Mutating a nanobody against Bacillus acylphosphatase

The starting design was a 125-residue nanobody (VHH) that sat across a helix and a neighboring strand of its target, an acylphosphatase from Bacillus. Nothing was measured: the structures and binding outcomes all came from a predictive model.

Target: MNAVSIIIEGHVQGVGFRYFTALEAANHHVTGWVRNTSDGNVEIEAEGPPLNIQAFIHKVSKGPQFADVTNVSVRELDSIKGYEKFNIKY

Starting design: QVQLVESGGGSVQAGGSLRLSCAASGRTFSRLTMAWFRQAPGKERENVAVISKNGGSTYYAESVKGRFTISRDNAKNTVYLQMNSLKPEDTAVYYCAAAYLETPGGLRESFVAYWGQGTQVTVSS

Residues are numbered sequentially along each chain, not by an antibody scheme. Along the strand, the binder's R31 (CDR1) reached target V69 and T70, and its K53 (CDR2) hydrogen-bonded to N71 and the V72 backbone. CDR3 supplied the rest. Its L101 lay against target V74 and R75, E102 bonded to S73 and V74, R108 formed a salt bridge with E76, and F111 rested on V4 and E76. On the target helix, binder Y100 covered I57 and S61, V112 made a backbone hydrogen bond to Q54, and Y114 leaned on H58.

Every mutation below was in the binder, and each step began from the running best.

Step 1. The predicted binding call for R108E+F111I was a loss. An acid replaced the arginine paired with target E76, inviting repulsion, while isoleucine replaced the ring lying on target V4 and E76. The variant could not be placed reliably, and either mutation might have been responsible.

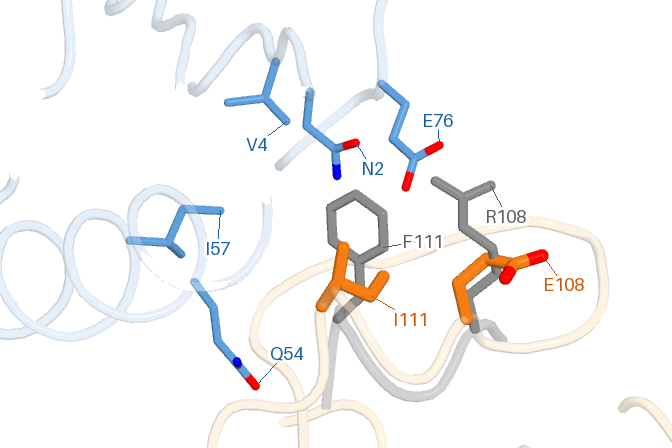
R108E+F111I near target V4 and E76, with old side chains gray, new ones orange and target residues blue. Only one of the repeated predictions is pictured each time, with dashes for its possible hydrogen bonds; the text goes by what most predictions agree on, which may be fewer bonds.

Step 2. If tested, S110D+F111I would be expected to come out behind the running best. Binder S110 had only grazed target N2 and Q54, so aspartate added charge where it had no obvious partner. The F111 ring was again removed, a plausible shared cause with step 1, but the binding geometry was too uncertain to tell.

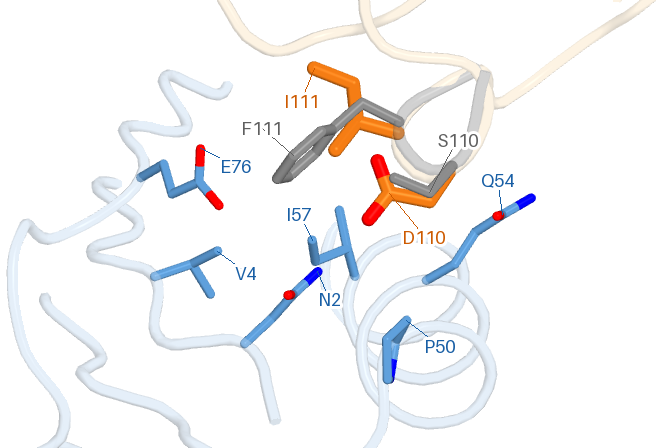
S110D+F111I laid onto the earlier pose, near target N2, V4, Q54 and E76.

Step 3. For E109S+Y114H, predicted affinity was lower than that of the running best. Binder E109 had scarcely met target Q54, whereas Y114 had lain against H58. The smaller histidine may have covered that residue less well, although no dependable complex emerged and the mutations were not separated.

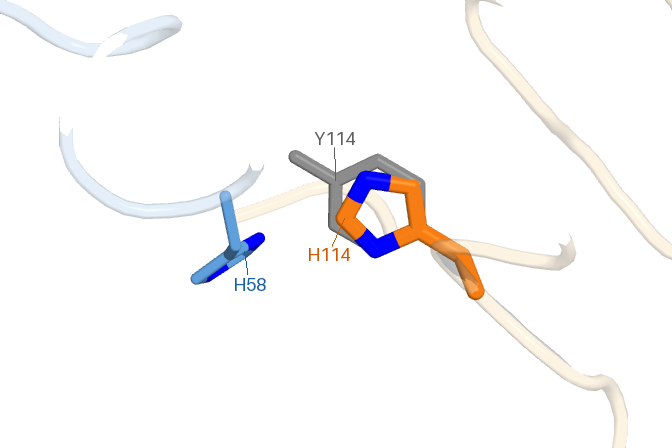
Y114H laid onto the earlier pose, beside target H58.

Step 4. Introduced into this binder, L101R was a predicted setback. Leucine had offered a nonpolar surface to target V74 and R75. Arginine probably suited the valine poorly and brought like charge close to R75, though the model found no settled arrangement.

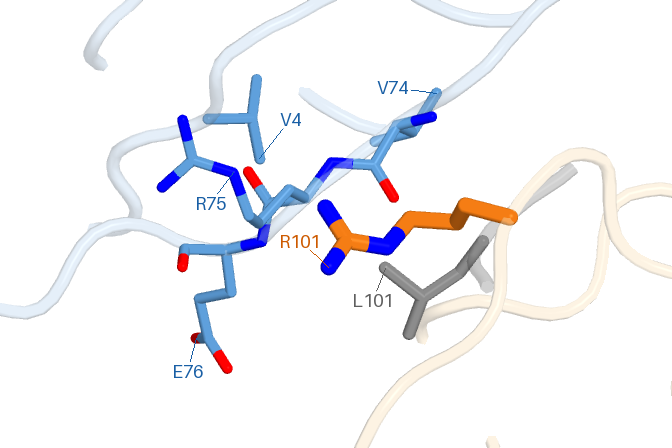
L101R laid onto the earlier pose, near target V74, R75 and E76.

Step 5. The computed call for S110G+V112A was a loss. Both CDR3 side chains shrank, and the variant's position became uncertain. Binder V112 had bonded to target Q54 through its backbone, which alanine retains, so the old contacts gave no clear explanation.

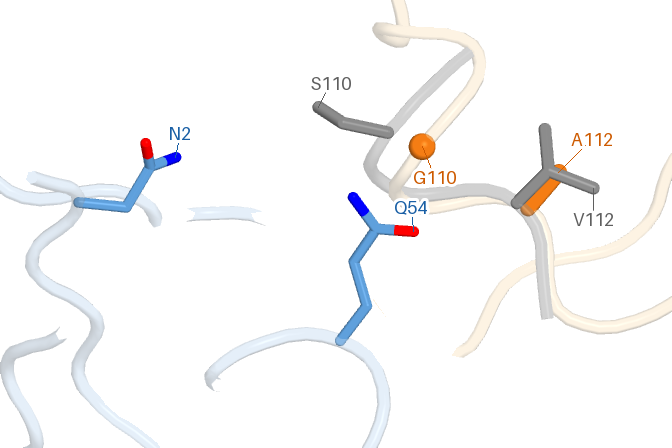
S110G+V112A near target N2 and Q54.

Step 6. R108G was expected to finish behind the running best. Glycine removed the side chain that paired with target E76, and no trustworthy pose remained. This single mutation suggested that the salt bridge mattered, although glycine could also have loosened the loop.

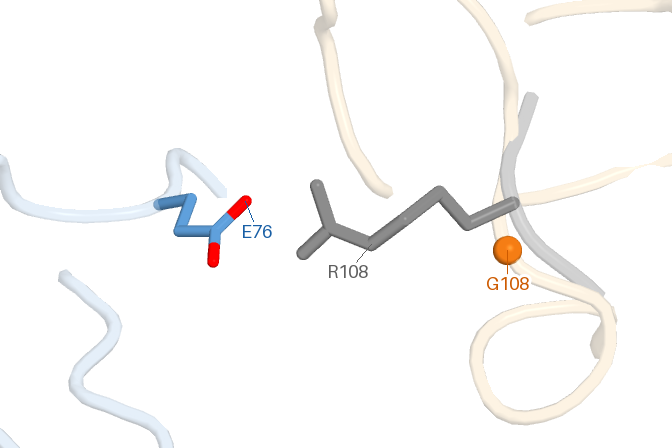
R108G beside target E76.

Step 7. With R31M, predicted affinity was higher than that of the running best. Arginine had touched target T70 and hydrogen-bonded to the backbone of V69 and T70. Methionine gave up those bonds and lay against T70 and N71. A flexible, uncharged side chain apparently suited this stretch of strand, perhaps because it sheds water more easily. R31M was carried forward.

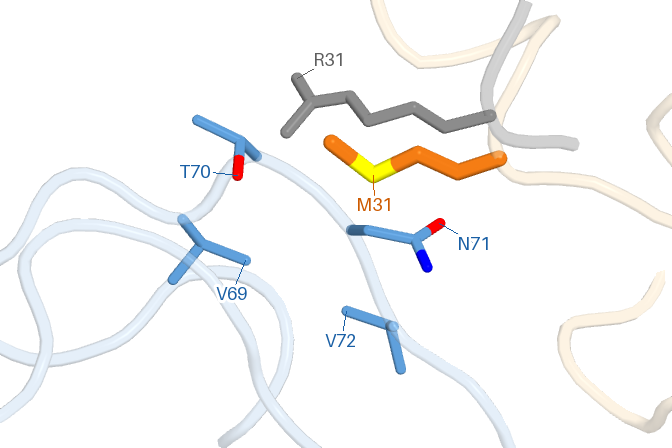
R31M along target V69, T70, N71 and V72.

Step 8. Y100H+E102M was modelled as a major setback for binding. In the running best, Y100 spanned target I57, S61, V72 and V74, a largely nonpolar patch between helix and strand. Binder E102 bonded to S73 and paired backbone to backbone with V74. The variant offered a smaller, more polar ring and no carboxylate, and could not be positioned with confidence. The separate effects were unknown.

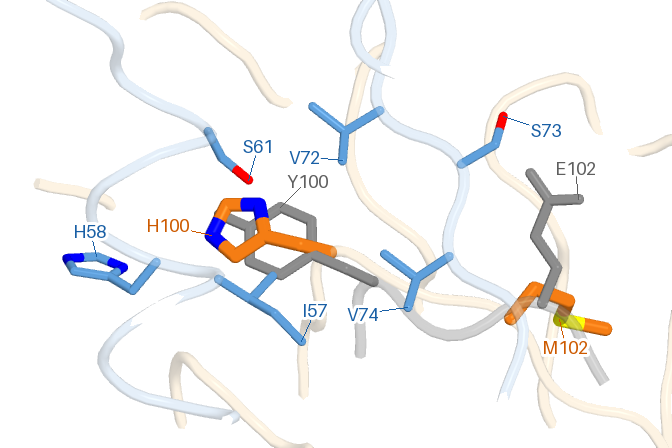
Y100H+E102M near target I57, S61, V72, S73 and V74.

Step 9. The predicted call for E102K was a large loss. Lysine reversed the charge and could not accept a hydrogen bond from target S73 as glutamate could. No reliable pose resulted, suggesting that the side chain helped hold the loop against the strand.

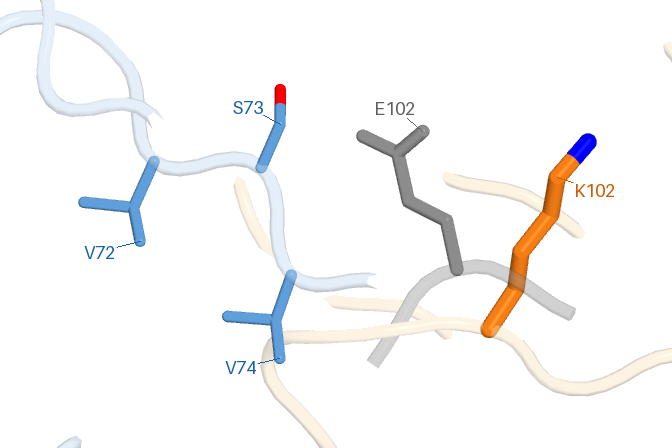
E102K laid onto the earlier pose, beside target V72, S73 and V74.

Step 10. In a test, R27S+Y100W would be expected to come out ahead of the running best. Position 27 in CDR1 made no lasting target contact before or after. Tryptophan covered the same target residues as tyrosine had, I57, S61, V72 and V74, and its broader ring may have filled that patch better. Binder S110 gained a backbone hydrogen bond to N2, while V112 lost its bond to Q54. Y100W was the likelier contributor but was not isolated, and both mutations were kept.

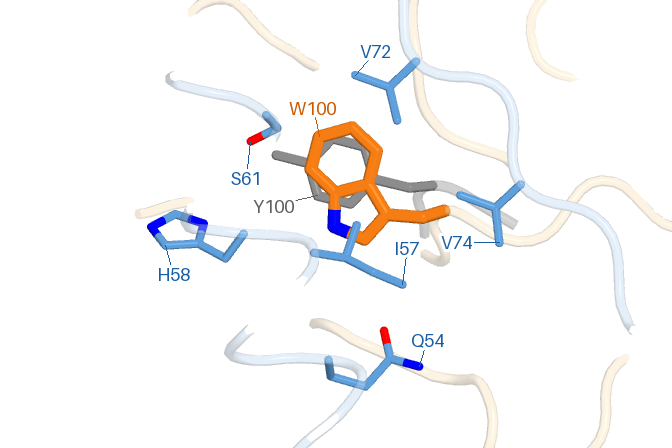
Y100W against target I57, S61, V72 and V74.

Step 11. For A113V, computed affinity was much lower than that of the running best. Valine pressed on target Q54, which alanine had only brushed, but binder S110 lost its bond to N2 and its contact with P50. The branched side chain probably nudged the loop out of place.

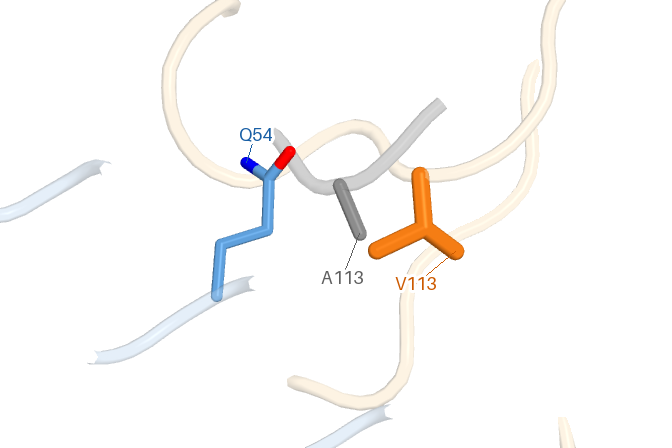
A113V beside target Q54.

Step 12. Introduced into this binder, R108L was a severe predicted setback. Leucine lost the salt bridge to target E76 and found no stable contact in exchange. Binder S110 let go of N2 and P50, M31 shifted from N71 to V72, and W100 reached H58. Together with step 6, this pointed to the charge pair as a support for the loop.

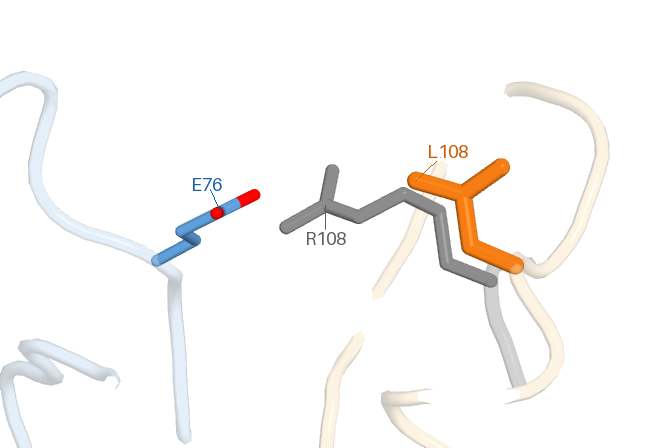
R108L near target E76.

Step 13. The modelled call for R108Q+F111R was a loss. Glutamine did not engage the target, but the new R111 took over the salt bridge with E76, replacing a ring that had rested on N2 and E76. Binder S110 again lost N2 and P50. The relocated charge may have softened the damage, but did not make up for it.

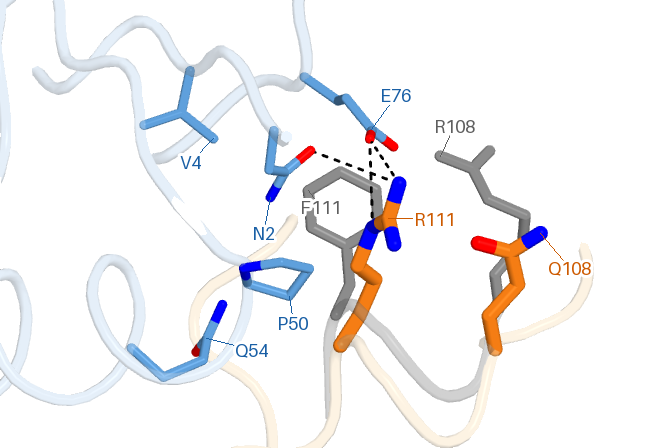
R108Q+F111R near target N2, P50, Q54 and E76.

Step 14. R108Y+F111I was expected to finish far behind the running best. Tyrosine made no persistent target contact, and isoleucine only skimmed N2 and Q54. Binder E102 also lost its hold on S73. New contacts, including a hydrogen bond from binder S27 to target K62, apparently could not offset losing both salt bridge and ring.

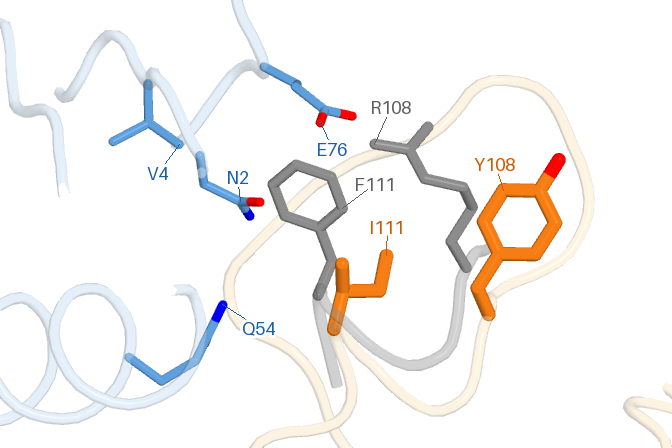
R108Y+F111I near target N2, V4, Q54 and E76.

Step 15. With E102Y, predicted affinity was far lower than that of the running best. Tyrosine kept neither the bond to target S73 nor the backbone pairing with V74. Binder M31 left T70 and N71, and W100 lost V72 while gaining H58. As with lysine, replacing glutamate seemed to unsettle binding along the strand.

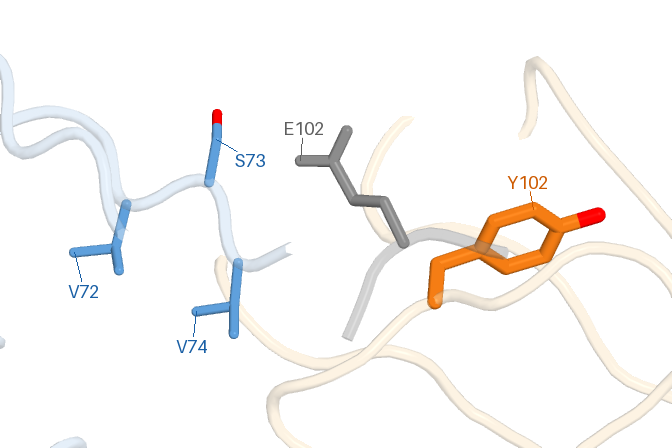
E102Y beside target V72, S73 and V74.

Step 16. Introduced into this binder, F111W was a large predicted improvement. Phenylalanine had touched target N2 and E76. Tryptophan spread over N2, V4, P50, I53 and Q54, and its backbone hydrogen-bonded to Q54. The larger ring probably filled the mostly nonpolar surface where the helix begins. Binder W100 also gained a backbone bond and packing with Q54, and M31 reached V72. In exchange, W100 and L101 left V74, and E102 lost its bond to S73, which was evidently dispensable here. F111W was carried forward.

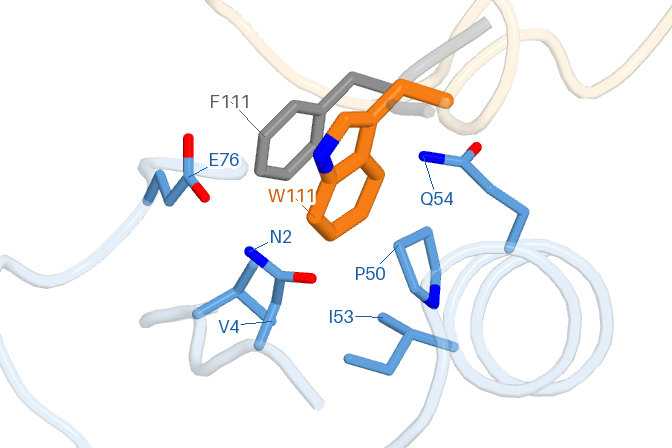
F111W among target N2, V4, P50, I53, Q54 and E76.

Step 17. The predicted call for L101N was a large loss. Leucine had by then settled against target R75 and E76, presumably on the nonpolar stems of their side chains. Asparagine is similar in size but polar, and it left no convincing pose. As in step 4, this position appeared to need a nonpolar surface.

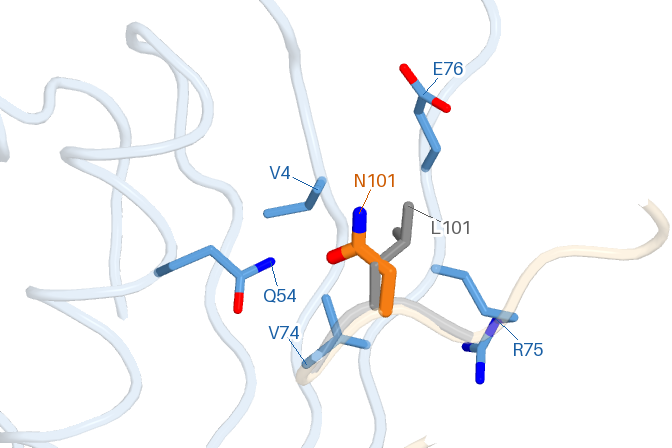
L101N laid onto the earlier pose, near target V74, R75 and E76.

The overall best design carried R27S+R31M+Y100W+F111W. Its interface was modelled with confidence, and it was predicted to bind far better than the starting design.

Final design: QVQLVESGGGSVQAGGSLRLSCAASGSTFSMLTMAWFRQAPGKERENVAVISKNGGSTYYAESVKGRFTISRDNAKNTVYLQMNSLKPEDTAVYYCAAAWLETPGGLRESWVAYWGQGTQVTVSS

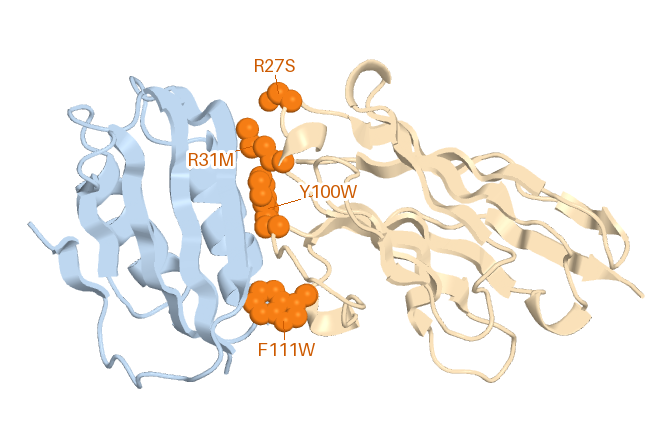
The final complex, with the target pale blue, the binder pale orange and side chains that differ from the start as orange spheres.

Against this target, the predictions favored large aromatic side chains along the helix: binder W111 over target V4, P50 and I53, and W100 over I57, H58, S61 and V72, both with backbone bonds to Q54. Binder Y114 packed against and hydrogen-bonded to H58. Along the strand, they favored methionine at 31 over target T70 to V72, leucine at 101 against R75 and E76, and glutamate at 102, paired with the V74 backbone. The unvaried binder K53 bonded to N71, V72 and S73.

The predictions also favored keeping R108, since every variant replacing it fared worse, although its salt bridge to E76 was not among the final design's main contacts. They argued against polar or charged residues at binder position 101, lysine or tyrosine at 102, and extra bulk at 113, and no variant that gave up the aromatic ring at 111 came out ahead.